The target is the preprotein translocase subunit SecB from Eubacteriales.

Target sequence: MISLPVIPLLPDLQKRRINEMNPQDKDIRSVLSIKHFIFNSITFERIGFRNDSQELPTSFSVNVEKQGENNYIVTLDVNVEKKGEFKTDISISGYCEIDDNHPQLDTILRVNAPAILFPYVRAQLSLLTAQPEMSPIVLPVVNFQKIYEHSKENAAEN

Starting minibinder sequence: HELTEEERKQLLMIIDIELNNLEKSIDDFKSGKINMPPGAFADVVEGLLEWLEESVQIFLDSV

Predicted starting complex, target first:
Amino acid sequence: MISLPVIPLLPDLQKRRINEMNPQDKDIRSVLSIKHFIFNSITFERIGFRNDSQELPTSFSVNVEKQGENNYIVTLDVNVEKKGEFKTDISISGYCEIDDNHPQLDTILRVNAPAILFPYVRAQLSLLTAQPEMSPIVLPVVNFQKIYEHSKENAAEN
Amino acid sequence: HELTEEERKQLLMIIDIELNNLEKSIDDFKSGKINMPPGAFADVVEGLLEWLEESVQIFLDSV
């Protein structure tokens, strides 16, 4: 694990007047807003004791569903299995707000939203595997851009 | 390969999304909207920082 240096943050903070809020500060937003997220389901099955297998088959699935004007549900489903030790399925959904007309809409929803949700899945998996006689599991960094590009190439070949 | 001007603009937009999400995640943890053990939230922040670091490195390599 690369250790990051501690950098003091000395931002040029402009003090606001006491009890004053600028309403337009609420309109300055990121292109993508994840308003809420929930775990839809978490399933975990212990199969056996910690073993020496180095393989950790994982699969990722991203689904995007429109829920009205500028609102989308992005669901990331993660399956992890270590043969002989455990298997788990984790499903998480983010309730996203993004302009329907954004030129990169599909990419943002299928790459950036899952990338934001994934650390929560990784943290949940670490909690699930914090058990006696079980391997500590750290999921690798996932490149959702490559997953998205591959799915587009397969669809175009049809 | 070398990034086009359009690809570079898209990458800066992605970095901005990641920065804003990191800030919101920390604010939500402080306010209690995200309720999880502090150690688990630290792991989340580490993951978000890894994503951001990767994006910034791609941009720096294109300069």
């Amino acid at each position: 694990m690369i250790s990051l240096p501690v950098i003091p943050l000395l931002p040029d903070l402009q003090k606001r007047r006491i009890n004053e809020m600028n309403p337009q500060d609420k309109d300055i937003r990121s292109v993508l807003s994840i308003k809420h997220f929930i775990f839809n389901s978490i399933t975990f099955e212990r199969i056996g004791f910690r073993n020496d297998s180095q393989e950790l088959p994982t699969s990722f699935s991203v689904n995007v569903e429109k829920q009205g004007e500028n609102n989308y549900i992005v669901t990331l489903d993660v399956n992890v299995e270590k043969k002989g030790e455990f298997k788990t399925d984790i499903s998480i959904s983010g309730y996203c707000e993004i302009d329907d007309n954004h030129p990169q809409l599909d990419t943002i929803l299928r790459v950036n939203a899952p990338a934001i949700l994934f650390p929560y899945v990784r943290a949940q998996l670490s909690l699930l595997t914090a058990q006696p006689e079980m391997s500590p599991i750290v999921l690798p960094v996932v490149n959702f851009q490559k997953i998205y590009e591959h799915s587009k190439e397969n669809a175009a070949e049809n | 390969h070398e990034l086009t001007e359009e690809e570079r603009k898209q990458l800066l937009m992605i970095i901005d999304i990641e920065l804003n999400n990191l800030e919101k995640s920390i604010d939500d943890f402080k306010s209690g909207k995200i309720n999880m053990p502090p150690g688990a939230f630290a792991d989340v922040v580490e993951g978000l920082l890894e994503w951001l670091e990767e994006s910034v490195q791609i941009f720096l390599d294109s300069v």

Every structure and binding outcome here comes from prediction, not measurement.

The first mutant carries L48->S, in the binder's second helix. Judged against the starting design, its predicted hold on the target is firmer. L48 rests against target P119, whereas serine only grazes it, and the binder shifts. Binder Q10 gains a hydrogen bond to target T107 and binder I14 meets target V111, while binder M13 and K24 lose their respective contacts with target V31 and I34. The smaller side chain may let the helices settle more favorably. This mutant becomes the running best.

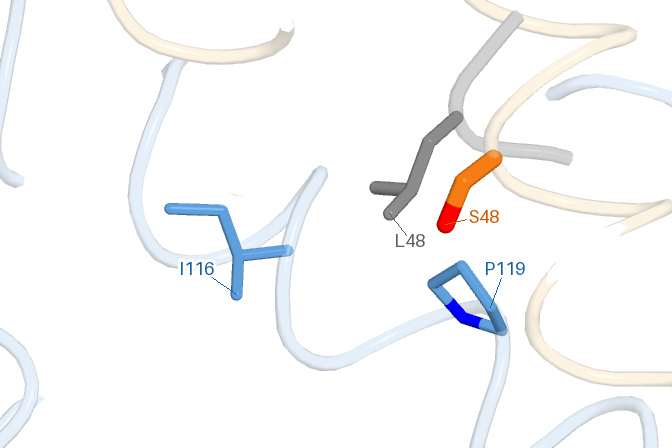
L48->S near target I116 and P119, with the old side chain gray, the new one orange and target residues blue. Throughout, dashed lines are the polar contacts of just the one model drawn; the text goes by what most predictions agree on, which may be fewer bonds.

Taken alone, G47->S, one position earlier, may well tighten predicted binding relative to the running best. Glycine scarcely reaches target P119 and R122, while serine sits against both. It probably fills a small gap, and may also steady the helix. The substitution is kept.

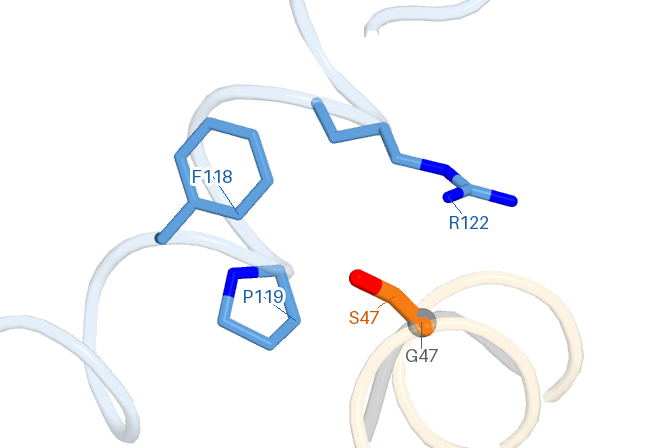
G47->S beside target F118, P119 and R122.

What V44->S produces, in the same helix, is much weaker predicted binding. Valine lies against the rings of target P119 and Y120. Serine instead contacts target A115 and hydrogen-bonds to its backbone, with the binder docked differently. The new bond apparently cannot replace the nonpolar packing, and V44 stays.

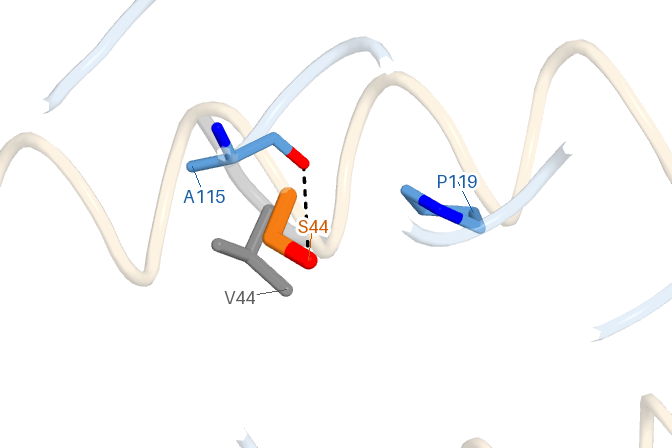
V44->S with target A115 and P119, the old binder superimposed on the new pose.

The next mutant combines M13->D and E18->D in the first helix with F41->S in the second. According to the prediction, it binds far worse than the running best. Beforehand, M13 lies against target Q104 and I108, E18 hydrogen-bonds to target N112 and the I116 backbone, and F41 brushes target Y120. The mutant cannot be placed reliably, so its contacts are unknown. Aspartate may be too polar at 13 or too short at 18, but no single substitution can be blamed. All three are dropped.

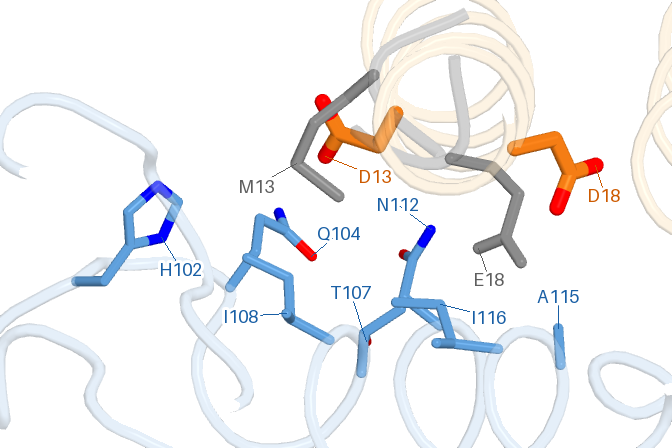
M13->D and E18->D overlaid on the earlier pose, near target Q104, I108, N112 and I116.

It would seem that E50->G, in the second helix, leaves predicted affinity much lower. The glutamate forms a salt bridge with target R122, and without it no dependable binding mode emerges. Glycine both removes the charge and tends to loosen helices, so either effect could contribute. E50 is retained.

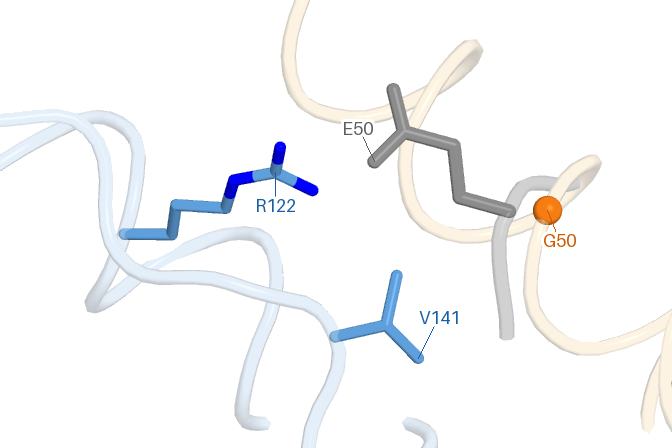
E50->G with target R122 and V141.

For S47->P, the model expects binding to fall sharply. Serine fits against target P119 and R122, whereas the proline mutant's placement is uncertain. Unlike glycine and serine, proline lacks the backbone NH needed for helical hydrogen bonding, and it probably distorts this stretch of the interface. S47 remains.

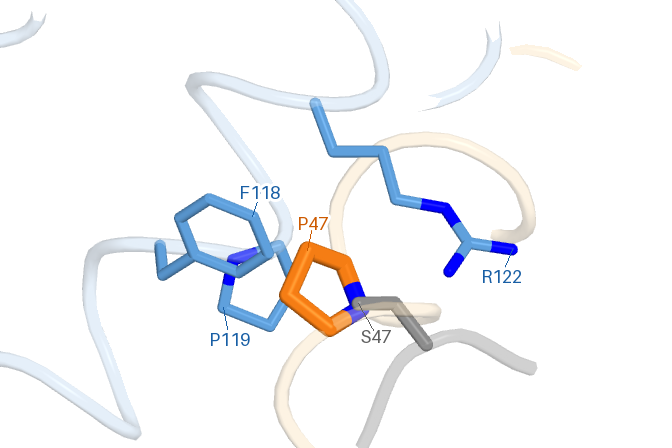
S47->P overlaid on the earlier pose, beside target F118, P119 and R122.

F41->Y, D43->A and E54->N come together in the second helix. Judged against the running best, this mutant's modelled grip is far looser. F41 and D43 only skim target Y120 and A123, respectively, while E54 leans on target V141. The mutant has no trustworthy docked structure, and these modest contacts do not explain so large a loss. The set is discarded.

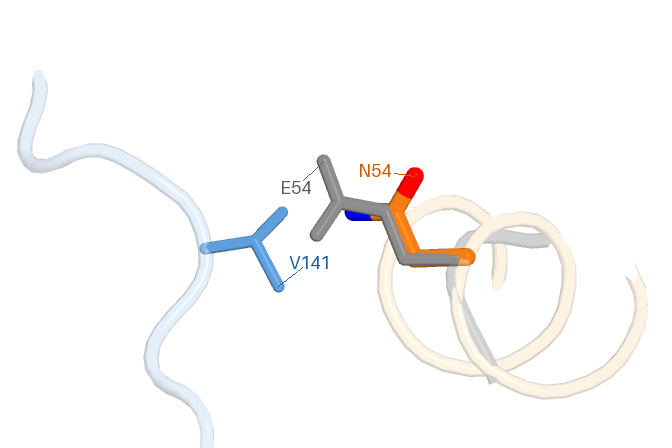
E54->N overlaid on the earlier pose, next to target V141.

Another mutant joins L12->E in the first helix to W51->Q and E54->L in the second. Taken as a whole, it may well bind far more tightly than the running best, by the prediction. Position 12 makes no lasting contact with either side chain. Q51 keeps tryptophan's contact with target V141 and its hydrogen bond to the target V142 backbone, while exchanging target A115 for F118. L54 lies against target V141, as glutamate does, and also reaches target N143.

The binder shifts as well. Its N21 and K24 gain hydrogen bonds to the target backbone at I34 and K35, its M13 trades target Q104 for V31, and its Q10 leaves target T107. A slimmer hydrogen-bonding residue at 51 and a nonpolar one at 54 plausibly suit the strand around target V141, though their contributions cannot be separated. All three substitutions enter the running best.

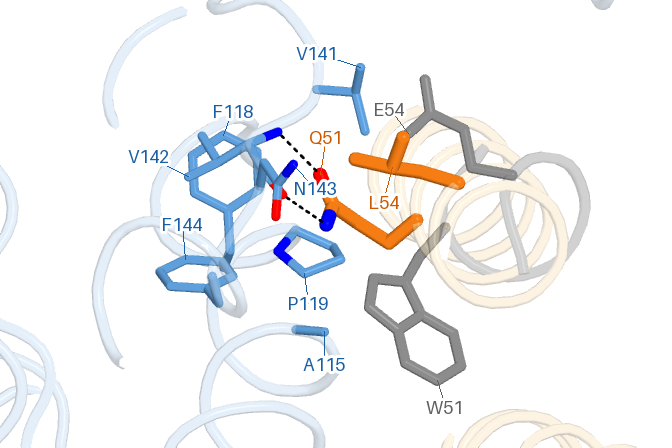
W51->Q and E54->L near target F118, V141, V142 and N143, the old binder superimposed on the new pose.

What D16->M produces, in the first helix, is essentially unaltered predicted binding. Aspartate grazes target S30, while methionine lies along target R17. The new contact seems to bring little net benefit, and D16 stays.

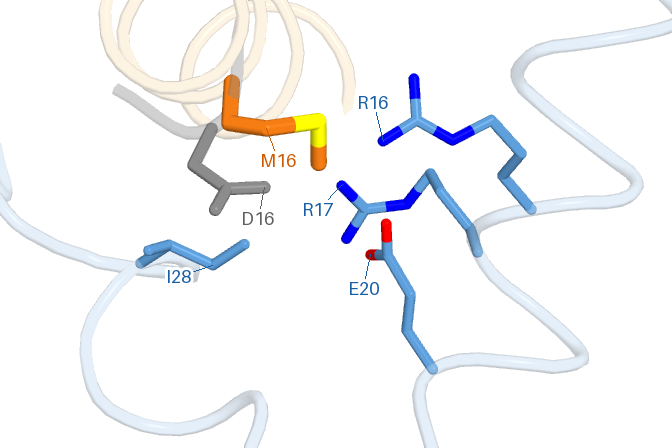
D16->M with target R16, R17, E20 and I28.

According to the prediction, the Q51->I mutant binds far worse than the running best. Glutamine nestles against target F118 and V141 and hydrogen-bonds to the target V142 backbone; with isoleucine, the binder finds no convincing position. Both tryptophan and glutamine can donate a side-chain hydrogen bond and isoleucine cannot, which suggests that this bond matters. Isoleucine's branching near the backbone may also fit poorly. Q51 is retained.

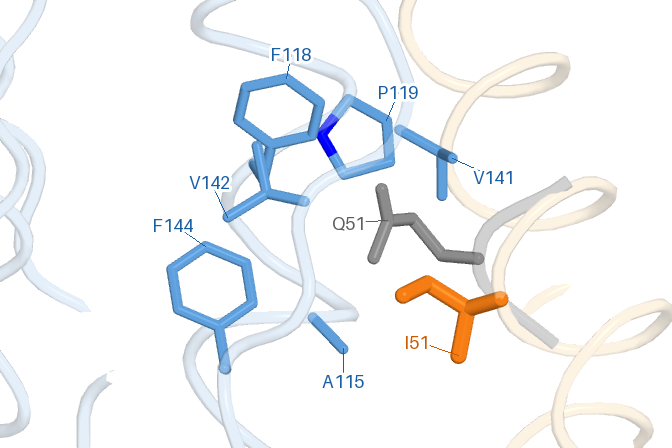
Q51->I overlaid on the earlier pose, near target F118, V141 and V142.

It would seem that E53->I leaves computed affinity about where it was. Although this second-helix position adjoins binder L54, neither side chain engages the target consistently, so the added hydrophobic surface presumably goes unused. The running best is unchanged.

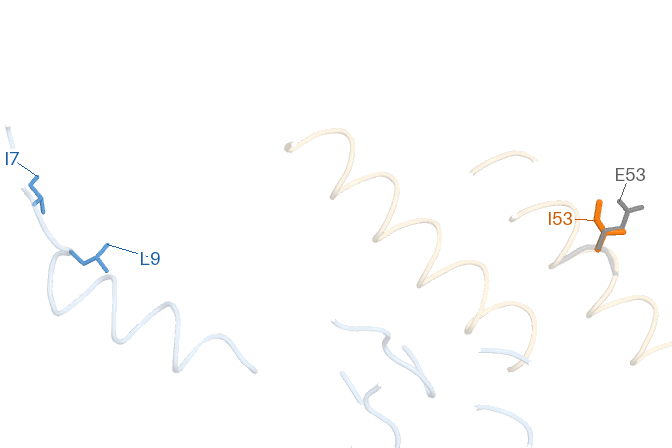
E53->I with target I7 and L9.

For E12->Q, in the first helix, the model expects binding to hold roughly level. Neither residue has a stable partner on the target, so the negative charge appears dispensable. E12 stays.

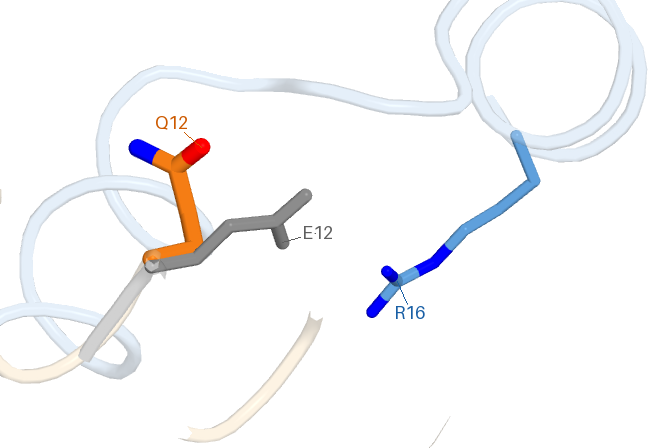
E12->Q with target R16.

Judged against the running best, the E12->H mutant's predicted hold is neither appreciably firmer nor looser. Histidine, like glutamate, makes no persistent contact. This tolerance suggests that the earlier triple mutant owes more to positions 51 and 54, although removing L12 is never tested alone. Histidine is not adopted.

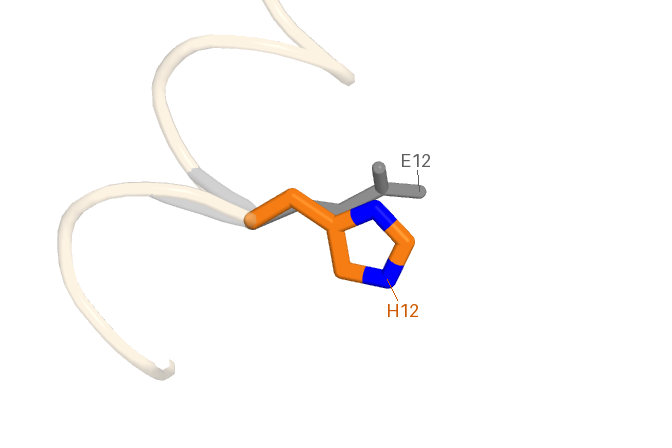
E12->H, the old binder superimposed on the new pose, with no target residue near enough to draw.

Taken together, I17->K in the first helix and V44->L and S47->I in the second may well weaken predicted binding greatly. I17 occupies a hydrophobic patch of target V31, L32 and I108, while binder V44 and S47 flank target P119. The mutant yields no reliable complex. Lysine could bury a charge, and the larger residues could crowd the target helix, but the effects are not separable. None is carried forward.

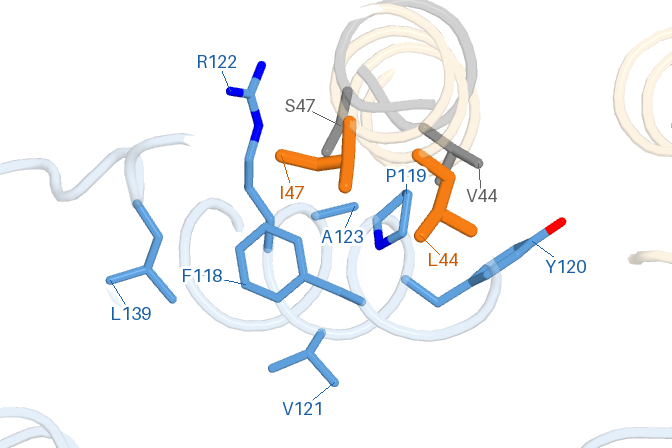
S47->I and V44->L overlaid on the earlier pose, near target P119, Y120, R122 and A123.

What A40->S produces, in the second helix, is little change in expected binding. Alanine rests on target L127, whereas serine makes only glancing contact with target A123 and L127. Close packing here seems to matter little, and A40 remains.

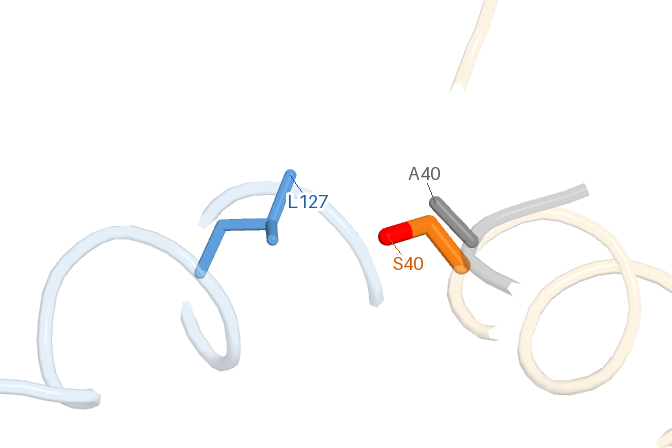
A40->S next to target L127.

According to the prediction, the first-helix mutant N20->S binds much like the running best. Asparagine sits against target S30 and serine hydrogen-bonds to it, apparently an even trade. N20 is kept.

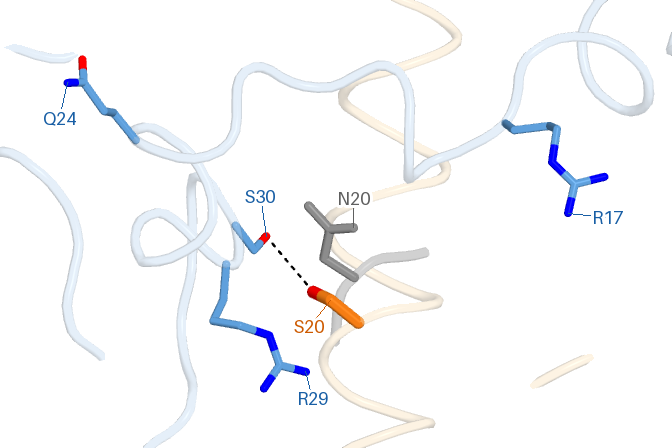
N20->S with target R17, Q24, R29 and S30.

The best design overall carries L12->E, G47->S, L48->S, W51->Q and E54->L. Its interface is modelled with confidence, and it is predicted to bind far better than the starting design.

Final sequence: HELTEEERKQLEMIIDIELNNLEKSIDDFKSGKINMPPGAFADVVESSLEQLELSVQIFLDSV

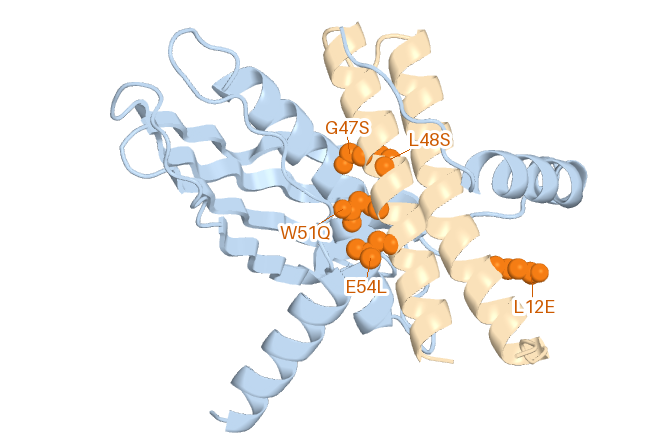
The final complex, with the target pale blue, the binder pale orange and side chains that differ from the start as orange spheres.

The predictions favor a second helix that fits closely around target P119, with nonpolar valine at binder position 44 and small serines at 47 and 48. They also favor glutamate at 50, facing target R122, and a hydrogen-bond donor such as glutamine at 51, reaching the target V142 backbone. Leucine at 54 appears to suit target V141, though the evidence comes only from combined substitutions.

On the first helix, the favored design keeps hydrophobic M13 and I17 against target V31 and I108, and binder E18 bonded to target N112; these positions too are probed only in combination. Binder N21 and K24 hydrogen-bond to a target strand, and binder I34 and M36 cover target Y120, but none of them is varied. Binder positions 12, 16, 20, 40 and 53 tolerate the single substitutions tried, without predicted gain.

The predictions argue against serine at 44, proline at 47, glycine at 47 or 50, and isoleucine at 51. More tentatively, they disfavor charges at 13 and 17 and extra bulk at 44 and 47.